Designing a minibinder for a SUKH-4 immunity protein

How does a small helical protein hold onto a surface that mixes acidic side chains with exposed hydrophobic groups, many of them on loops? This site on a SUKH-4 immunity protein from Caulobacteraceae poses that problem: a binder must cover nonpolar surface without stranding charges away from water.

Target sequence: MLPSWRGKMTPEDFKKLWEADGDQLIPVSAEEVASIEIPASAKVFLELAGLPEEAAPYLSFDPNSRGQPTDPIRLAMKRPDVLVVGSNAVGDPVAIRADGALVYLDHDANFAEFYINKDVETFAETSLRMRNLIAAAQRVGGPDAYLDGLVPAVLRDEFRAFLAANDPVALEPEALWFNEIASWAVGGANHP

Starting binder: MFRLFGKEAVERLKKSDDPRDRELYEALKRMDEISSDPDRDDDGYEELKRLFAKVMELRKQRRK

Predicted complex (target, then binder):
């Protein structure tokens, strides 16, 4: 079997891996993806696999979280150029830009963009790795481990290395994954 | 939000002797209710922000 030189998650693999434990993916209809200019590979991924109903940390992609183009927040953000696919814990829209990147649009910062991932395929793999990290942390530290931010250094370092190699912008300050990693107790408790 | 921490952890928060844990459970539950309401308005968004900040603060307090 040849290794994947591009390292990108396929829609078939994502669907198989994500749904194996009973979690759901929410596809984006062909009509919705046709309404916007995003990369063809993203459209294919969204139609064939979709996005997680809920993904760590605090992201939701169900139809209600995605909303309608006529919703007041969607009108207020004035971004007909992006595909809104979901929302974060405080209701900021999560969207895909024309270049394929995922961002959220911070309602309190005049809808300034905050980076999530470079494309939907990378977001999908990052979400899988995050789900696995949470499970592994809880096997080691007990069922409250992730609630308490107790992530073993080996798991943190592996997750960070994946992002460094595949989506280093996700590790820049204020990016979603940077903020989630920074929220873990390991750094403070272990002293630099 | 409930899925992030796992159902077992959330059930322990609900049943905890510590009132701060029960408050954390109620905040998570309320966030889920607001997020599930398609008729959410500006007051709903403000409440989500307040609850999210409360959740993060209560999580920090558990770490001590």
């Amino acid at each position: 079997m040849l290794p994947s030189w591009r390292g990108k998650m396929t829609p078939e693999d994502f669907k198989k891996l994500w749904e194996a434990d009973g979690d759901q993916l929410i596809p984006v209809s062909a009509e919705e993806v046709a309404s916007i200019e995003i990369p063809a590979s993203a459209k294919v991924f969204l139609e064939l696999a979709g996005l997680p109903e809920e993904a760590a940390p605090y992201l939701s992609f169900d139809p209600n979280s995605r909303g309608q183009p006529t919703d007041p927040i969607r009108l207020a953000m004035k971004r007909p150029d992006v595909l809104v696919v979901g929302s974060n814990a405080v209701g900021d829209p999560v969207a895909i830009r024309a270049d394929g990147a995922l961002v959220y649009l911070d309602h309190d910062a005049n809808f300034a963009e905050f980076y999530i991932n470079k494309d939907v395929e990378t977001f999908a793999e990052t979400s899988l790795r995050m789900r696995n990290l949470i499970a592994a942390a809880q096997r080691v530290g007990g069922p409250d481990a992730y609630l308490d931010g107790l992530v073993p250094a080996v798991l943190r370092d592996e997750f960070r290395a994946f992002l460094a190699a595949n989506d280093p912008v996700a590790l820049e300050p204020e990016a979603l994954w940077f903020n989630e990693i920074a929220s873990w107790a390991v750094g403070g408790a272990n002293h630099p | 939000m409930f899925r992030l921490f796992g159902k077992e952890a959330v059930e322990r928060l609900k049943k905890s002797d510590d009132p701060r844990d029960r408050e954390l459970y109620e905040a998570l539950k309320r966030m889920d209710e607001i997020s599930s309401d398609p008729d959410r308005d500006d007051d709903g968004y403000e409440e989500l922000k307040r609850l999210f900040a409360k959740v993060m603060e209560l999580r920090k307090q558990r770490r001590k």

All structures and outcomes here come from computation, and none has been measured. Each trial alters the parent sequence, the best design up to that point. Substitutions are always in the binder.

1. Does predicted binding go up, go down or stay flat after L to I at position 13, Y to Q at 45, K to R at 49 and R to H at 62? It goes far down. In the third helix, H62 hydrogen-bonds to target D148 but lacks arginine's salt bridges to D144 and D148. Q45 trades aromatic packing on target I73 and G91 for a backbone hydrogen bond to V90. I13 loses target L147, while R49 still pairs with target D108. Several losses could share the blame.

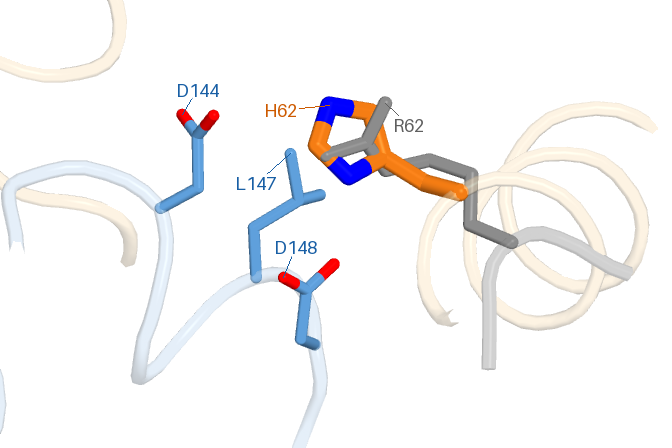
R to H at position 62 beside target D144, L147 and D148, with the old side chain gray, the new one orange and the target's residues blue. The close-ups each come from a single predicted structure, whose polar contacts are dashed; the text counts only contacts that most of the models share.

2. Do M to F at position 1 and P to G at 38 strengthen the modelled hold? No, it stays roughly where it was. The terminal phenylalanine keeps methionine's contact with target Y58 and adds A89, without evident benefit. The loop proline only grazed target N64, so glycine has little contact to lose.

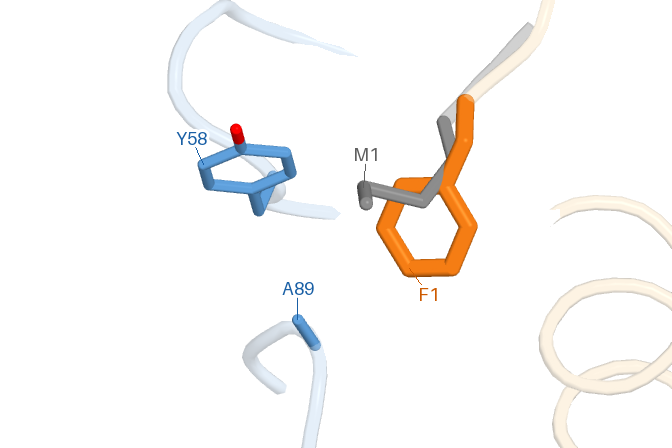
M to F at position 1, with target Y58 and A89.

3. If we introduce Y to F at position 45, L to E at 48, F to A at 52 and R to K at 62, does predicted binding fall? Yes, steeply, and no reliable complex emerges. In the parent, L48 and F52 on the third helix cover target V90, with F52 also touching Y58 and A89. Adding charge and removing bulk plausibly spoil this nonpolar patch.

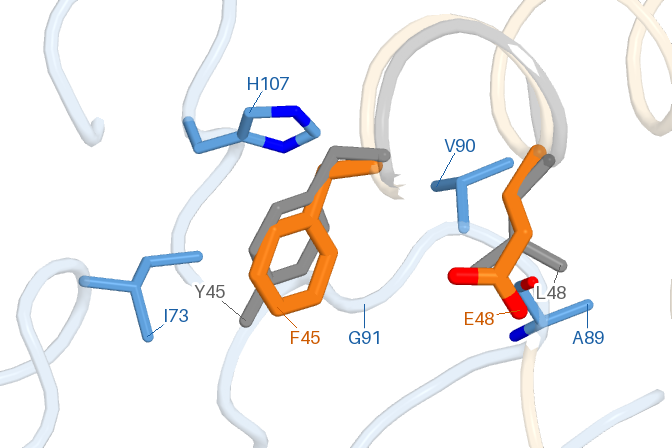
Y to F at position 45 and L to E at 48, with target I73, A89, V90, G91 and H107.

4. Had the binder carried A to F at position 9 and R to H at 12, would it be expected to hold more firmly? No, less firmly. On the first helix, F9 reaches target L147, but binder L13 loses that contact. H12 offers target D144 a hydrogen bond in place of a salt bridge, probably a poorer match for an acid.

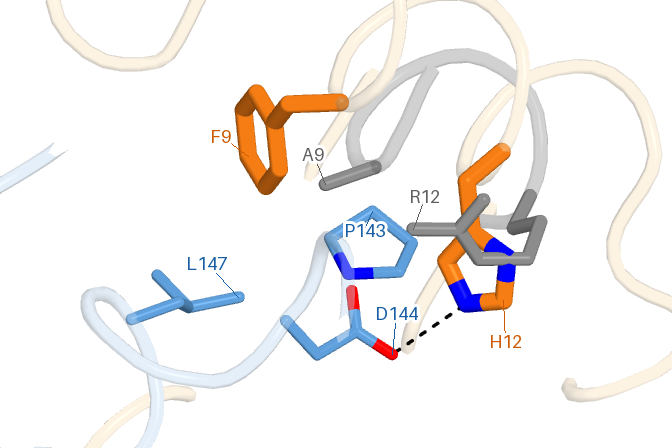
R to H at position 12 and A to F at 9, with target P143, D144 and L147.

5. Is affinity predicted to be gained or lost with R to I at position 12, L to V at 13, Y to E at 45 and R to E at 59? Much is lost, and the binder's placement becomes uncertain. The parent's R59, in the third helix, hydrogen-bonds to target Y58 and the backbone of Y146 and L147. Glutamate cannot donate to backbone oxygens, though disrupting the other three contact positions may matter as much.

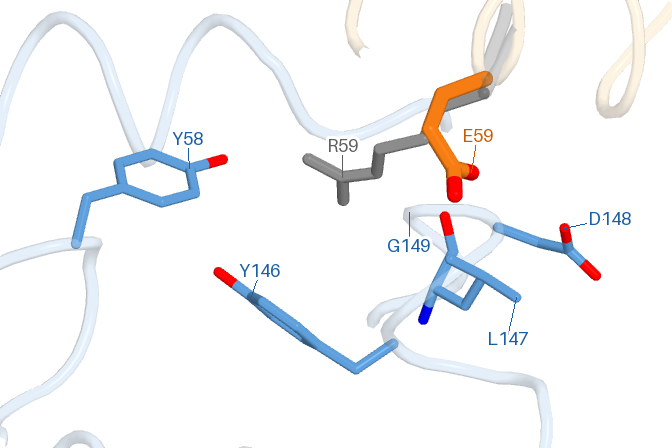
R to E at position 59, overlaid on the parent's pose, with target Y58, Y146, L147, D148 and G149.

6. Up, down or flat: where does computed binding go after R to L at position 12, D to F at 37, Y to A at 45 and R to A at 62? Far down, with no trustworthy pose. Neither leucine nor alanine can replace the arginines that paired with target D144, and A45 lacks the ring that covered target I73. Loop position 37 had hardly any contact.

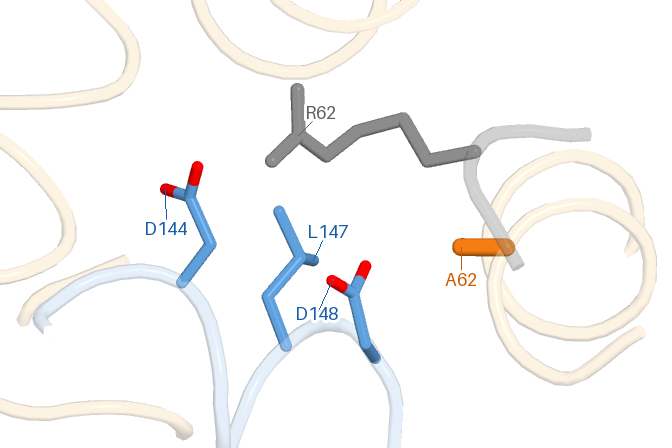
R to A at position 62, with target D144, L147 and D148.

7. Do F to V at position 52 and R to E at 62 tighten the predicted grip? No, it becomes far weaker, and no dependable arrangement is found. Valine is probably too short to span target Y58, A89 and V90, while glutamate would bring negative charge to target D144 and D148. Either could be responsible.

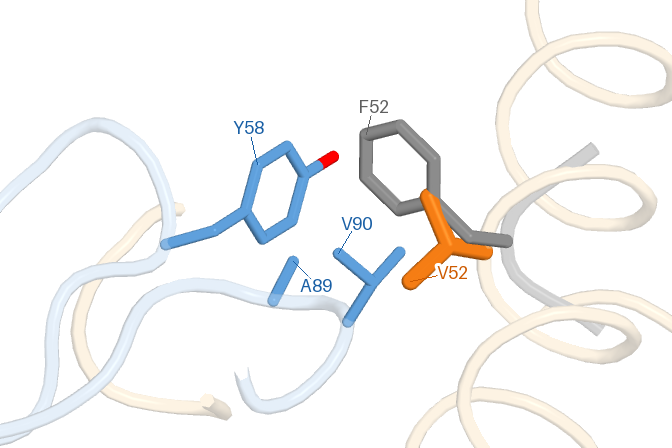
F to V at position 52, with target Y58, A89 and V90.

8. With L to F at position 4, S to V at 36, Y to F at 45 and L to V at 48, does modelled binding drop? No, it holds steady. F4, in the opening loop, adds target P57 and I134 to leucine's contacts, while V36 loses a backbone hydrogen bond to target N64. F45 and V48 keep their packing partners, suggesting that these conservative substitutions are tolerated.

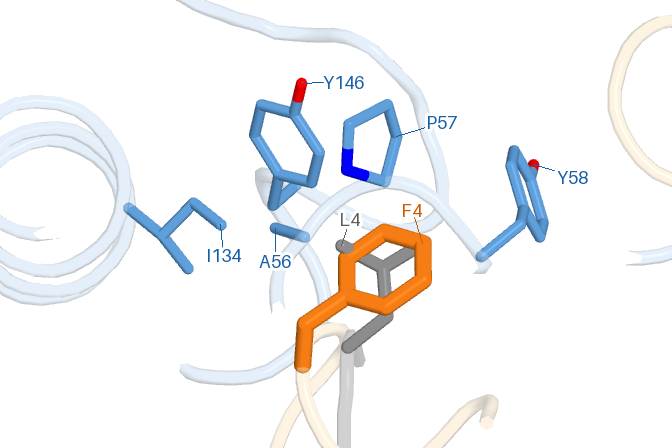
L to F at position 4, with target A56, P57, Y58, I134 and Y146.

9. Would M to L at position 1 and R to N at 59 give a firmer predicted hold? No, a looser one. L1 still rests on target Y58, but N59 seems too short to reproduce arginine's hydrogen bonds. Binder R63 takes over the backbone bonds to target Y146 and L147, while binder R62 loses its salt bridge to D144.

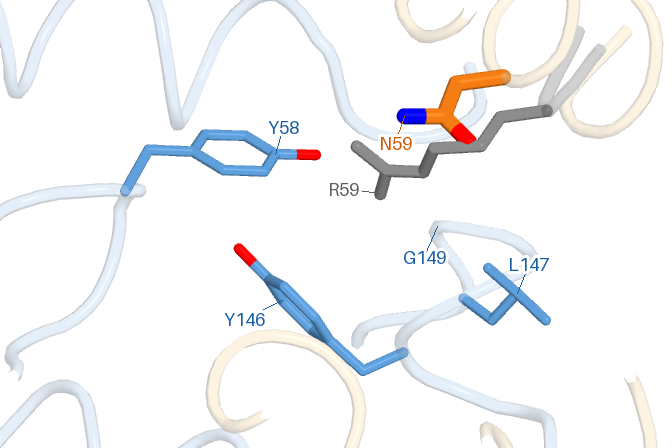
R to N at position 59, with target Y58, Y146, L147 and G149.

10. Does the variant with L to S at position 4, R to K at 12, P to L at 38 and R to Y at 59 gain or lose predicted affinity? It loses a great deal and has no credible pose. Serine offers little to fill leucine's place against target A56, Y58 and Y146, and a rigid tyrosine is unlikely to mimic arginine's hydrogen bonding. These explanations remain tentative.

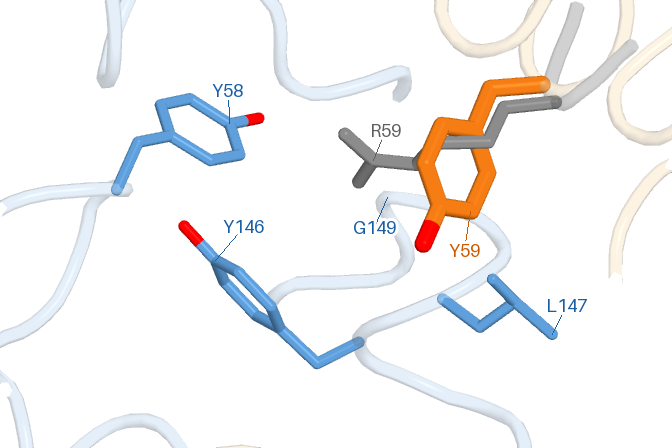
R to Y at position 59, superimposed on the parent's pose, with target Y58, Y146, L147 and G149.

11. Which way does predicted binding move after M to F at position 1, L to M at 24, Y to E at 45 and R to K at 62? Sharply down, leaving the docking unresolved. F1 was tolerated in trial 2, and L24 only brushed target L147. Suspicion falls on E45, a charge where a ring covered target I73, and K62, which may span target D144 and D148 less well than arginine.

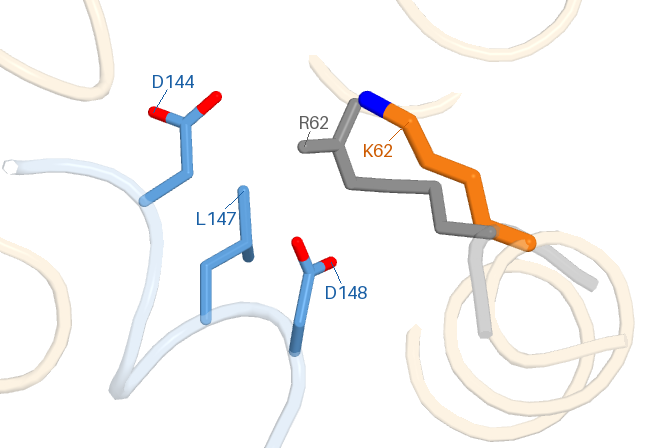
R to K at position 62, laid onto the parent's pose, with target D144, L147 and D148.

12. Do E to F at position 8 and R to M at 59 strengthen computed binding? No, it weakens. F8, on the first helix, finds target Q138. M59 preserves packing on target L147 but none of arginine's hydrogen bonds. Together with trial 9, this suggests that position 59 needs both reach and hydrogen-bond donors.

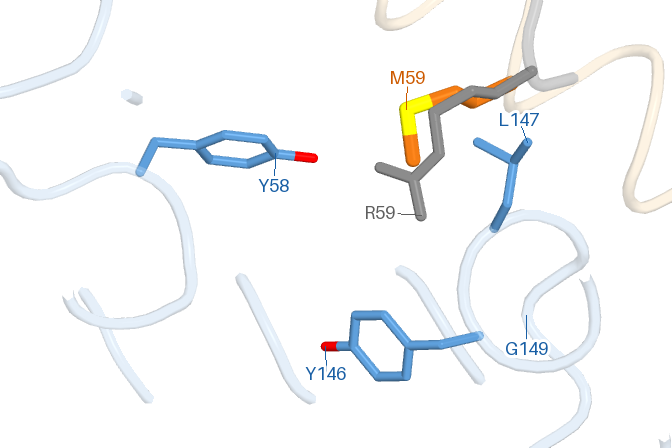
R to M at position 59, with target Y58, Y146, L147 and G149.

13. If we introduce M to G at position 1, K to E at 29, R to L at 40 and K to P at 60, does expected binding fall? Yes, greatly, and no pose is convincing. Only M1 had a steady contact, with target Y58, so contacts explain little. Proline may disrupt the third helix right beside binder R59.

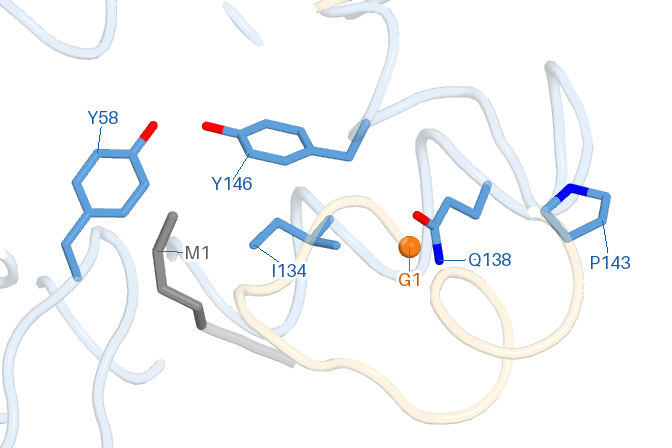
M to G at position 1, overlaid on the parent's pose, with target Y58, I134, Q138, P143 and Y146.

14. Had the binder carried L to Q at position 4, P to G at 38, D to N at 39 and R to K at 40, would the modelled hold be firmer? Yes, much firmer, and this becomes the parent sequence. Q4 keeps packing on target A56 and adds a hydrogen bond to the Y58 backbone, while binder F5 gains contact with Y58. The other substitutions lie in the loop before the third helix and scarcely meet the target, but might help through flexibility or local charge. No single one can be credited.

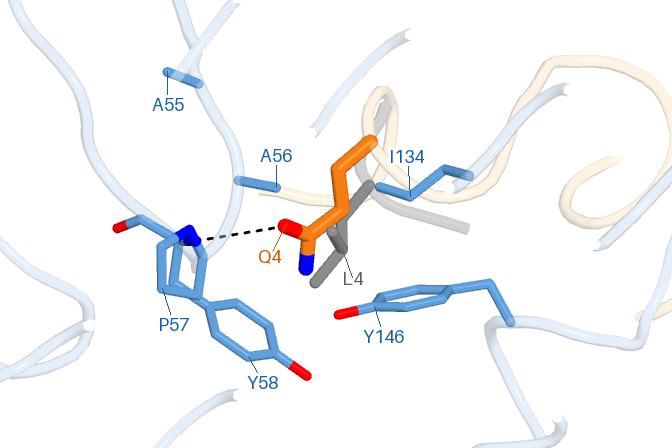
L to Q at position 4, with target A55, A56, P57, Y58, I134 and Y146.

15. Is predicted affinity gained or lost with F to Y at position 5 and D to E at 32? It is lost. In the opening loop, Y5 keeps packing on target Y58, Y146 and L147 and hydrogen-bonds to Y58, but the backbone bond to Q138 disappears. On the second helix, E32 remains near the like-charged target E54. The hydroxyl may be costly to bury, or the longer acid may increase repulsion.

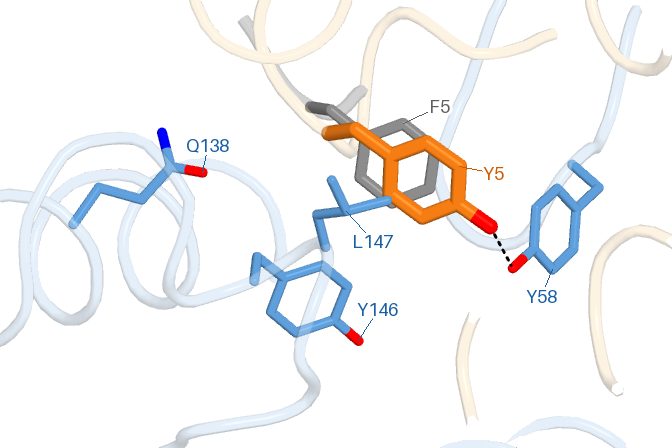
F to Y at position 5, with target Y58, Q138, Y146 and L147.

16. Does computed binding rise, fall or stay flat after R to K at position 3 and D to I at 42? It rises, and both substitutions join the parent sequence. K3 keeps the salt bridge to target E53 and exchanges the one to E54 for a backbone hydrogen bond. In the third helix, I42 packs on target P72 where aspartate had no lasting contact, and binder Y45 now hydrogen-bonds to target D71. Replacing an acid with a nonpolar group here plausibly helps, though its effect is not isolated.

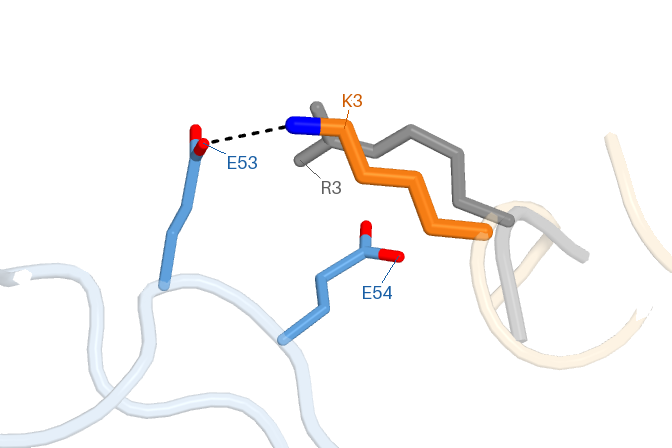
R to K at position 3, with target E53 and E54.

17. Do K to N at position 15 and D to S at 41 strengthen predicted binding? No, it is about the same, so the parent stands. Neither new side chain engages the target steadily. Nearby binder G38 and N39 gain hydrogen bonds to target Q68 and T70, respectively, without apparent benefit.

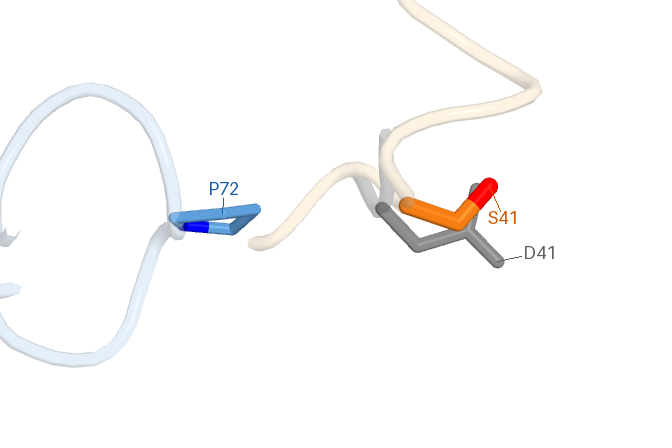
D to S at position 41, with target P72.

18. With R to K at position 12, D to E at 41, F to L at 52 and M to E at 56, does modelled binding go down? Yes, it drops. K12 still pairs with target D144 but leaves P143. L52 retains phenylalanine's partners with less bulk, and E56 hydrogen-bonds to target Y58. Near position 41, binder I42 and Y45 lose target P72 and D71, which may contribute to the decline.

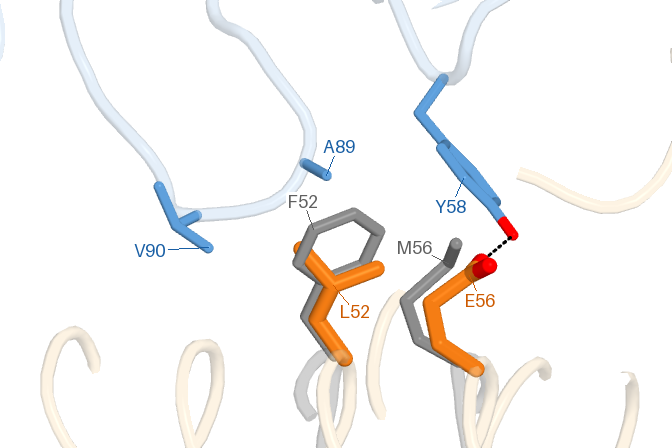
F to L at position 52 and M to E at 56, with target Y58, A89 and V90.

The best design is that of trial 16, which also carries the substitutions from trial 14. It is predicted to bind far better than the start, with a confidently modelled interface.

Final binder: MFKQFGKEAVERLKKSDDPRDRELYEALKRMDEISSDGNKDIDGYEELKRLFAKVMELRKQRRK

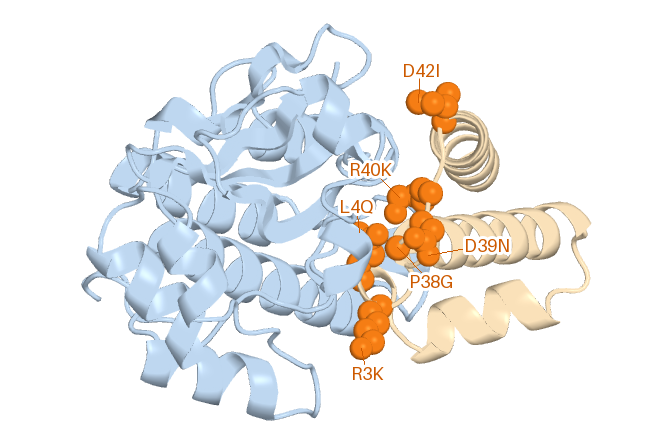
The final complex, with the target pale blue, the binder pale orange and side chains that differ from the start as orange spheres.

What does this target want from a binder? The predictions favor arginines at binder positions 12 and 62 for the target's D144 and D148, and at 59 for hydrogen bonds to Y58 and the Y146–L147 backbone. They favor nonpolar cover: phenylalanines at 5 and 52 around target Y58, an aromatic ring at 45 over I73, and aliphatic groups at 48 over V90 and at 42 over P72. Glutamine at 4 and lysines at 3 and 49 supply further polar contacts in the best design.

Although every substitution was tested alongside others, the predictions argue against replacing those arginines, shrinking position 52, putting acids at 45 or 48, and placing proline in the third helix. Extra contacts alone do not reliably improve predicted binding.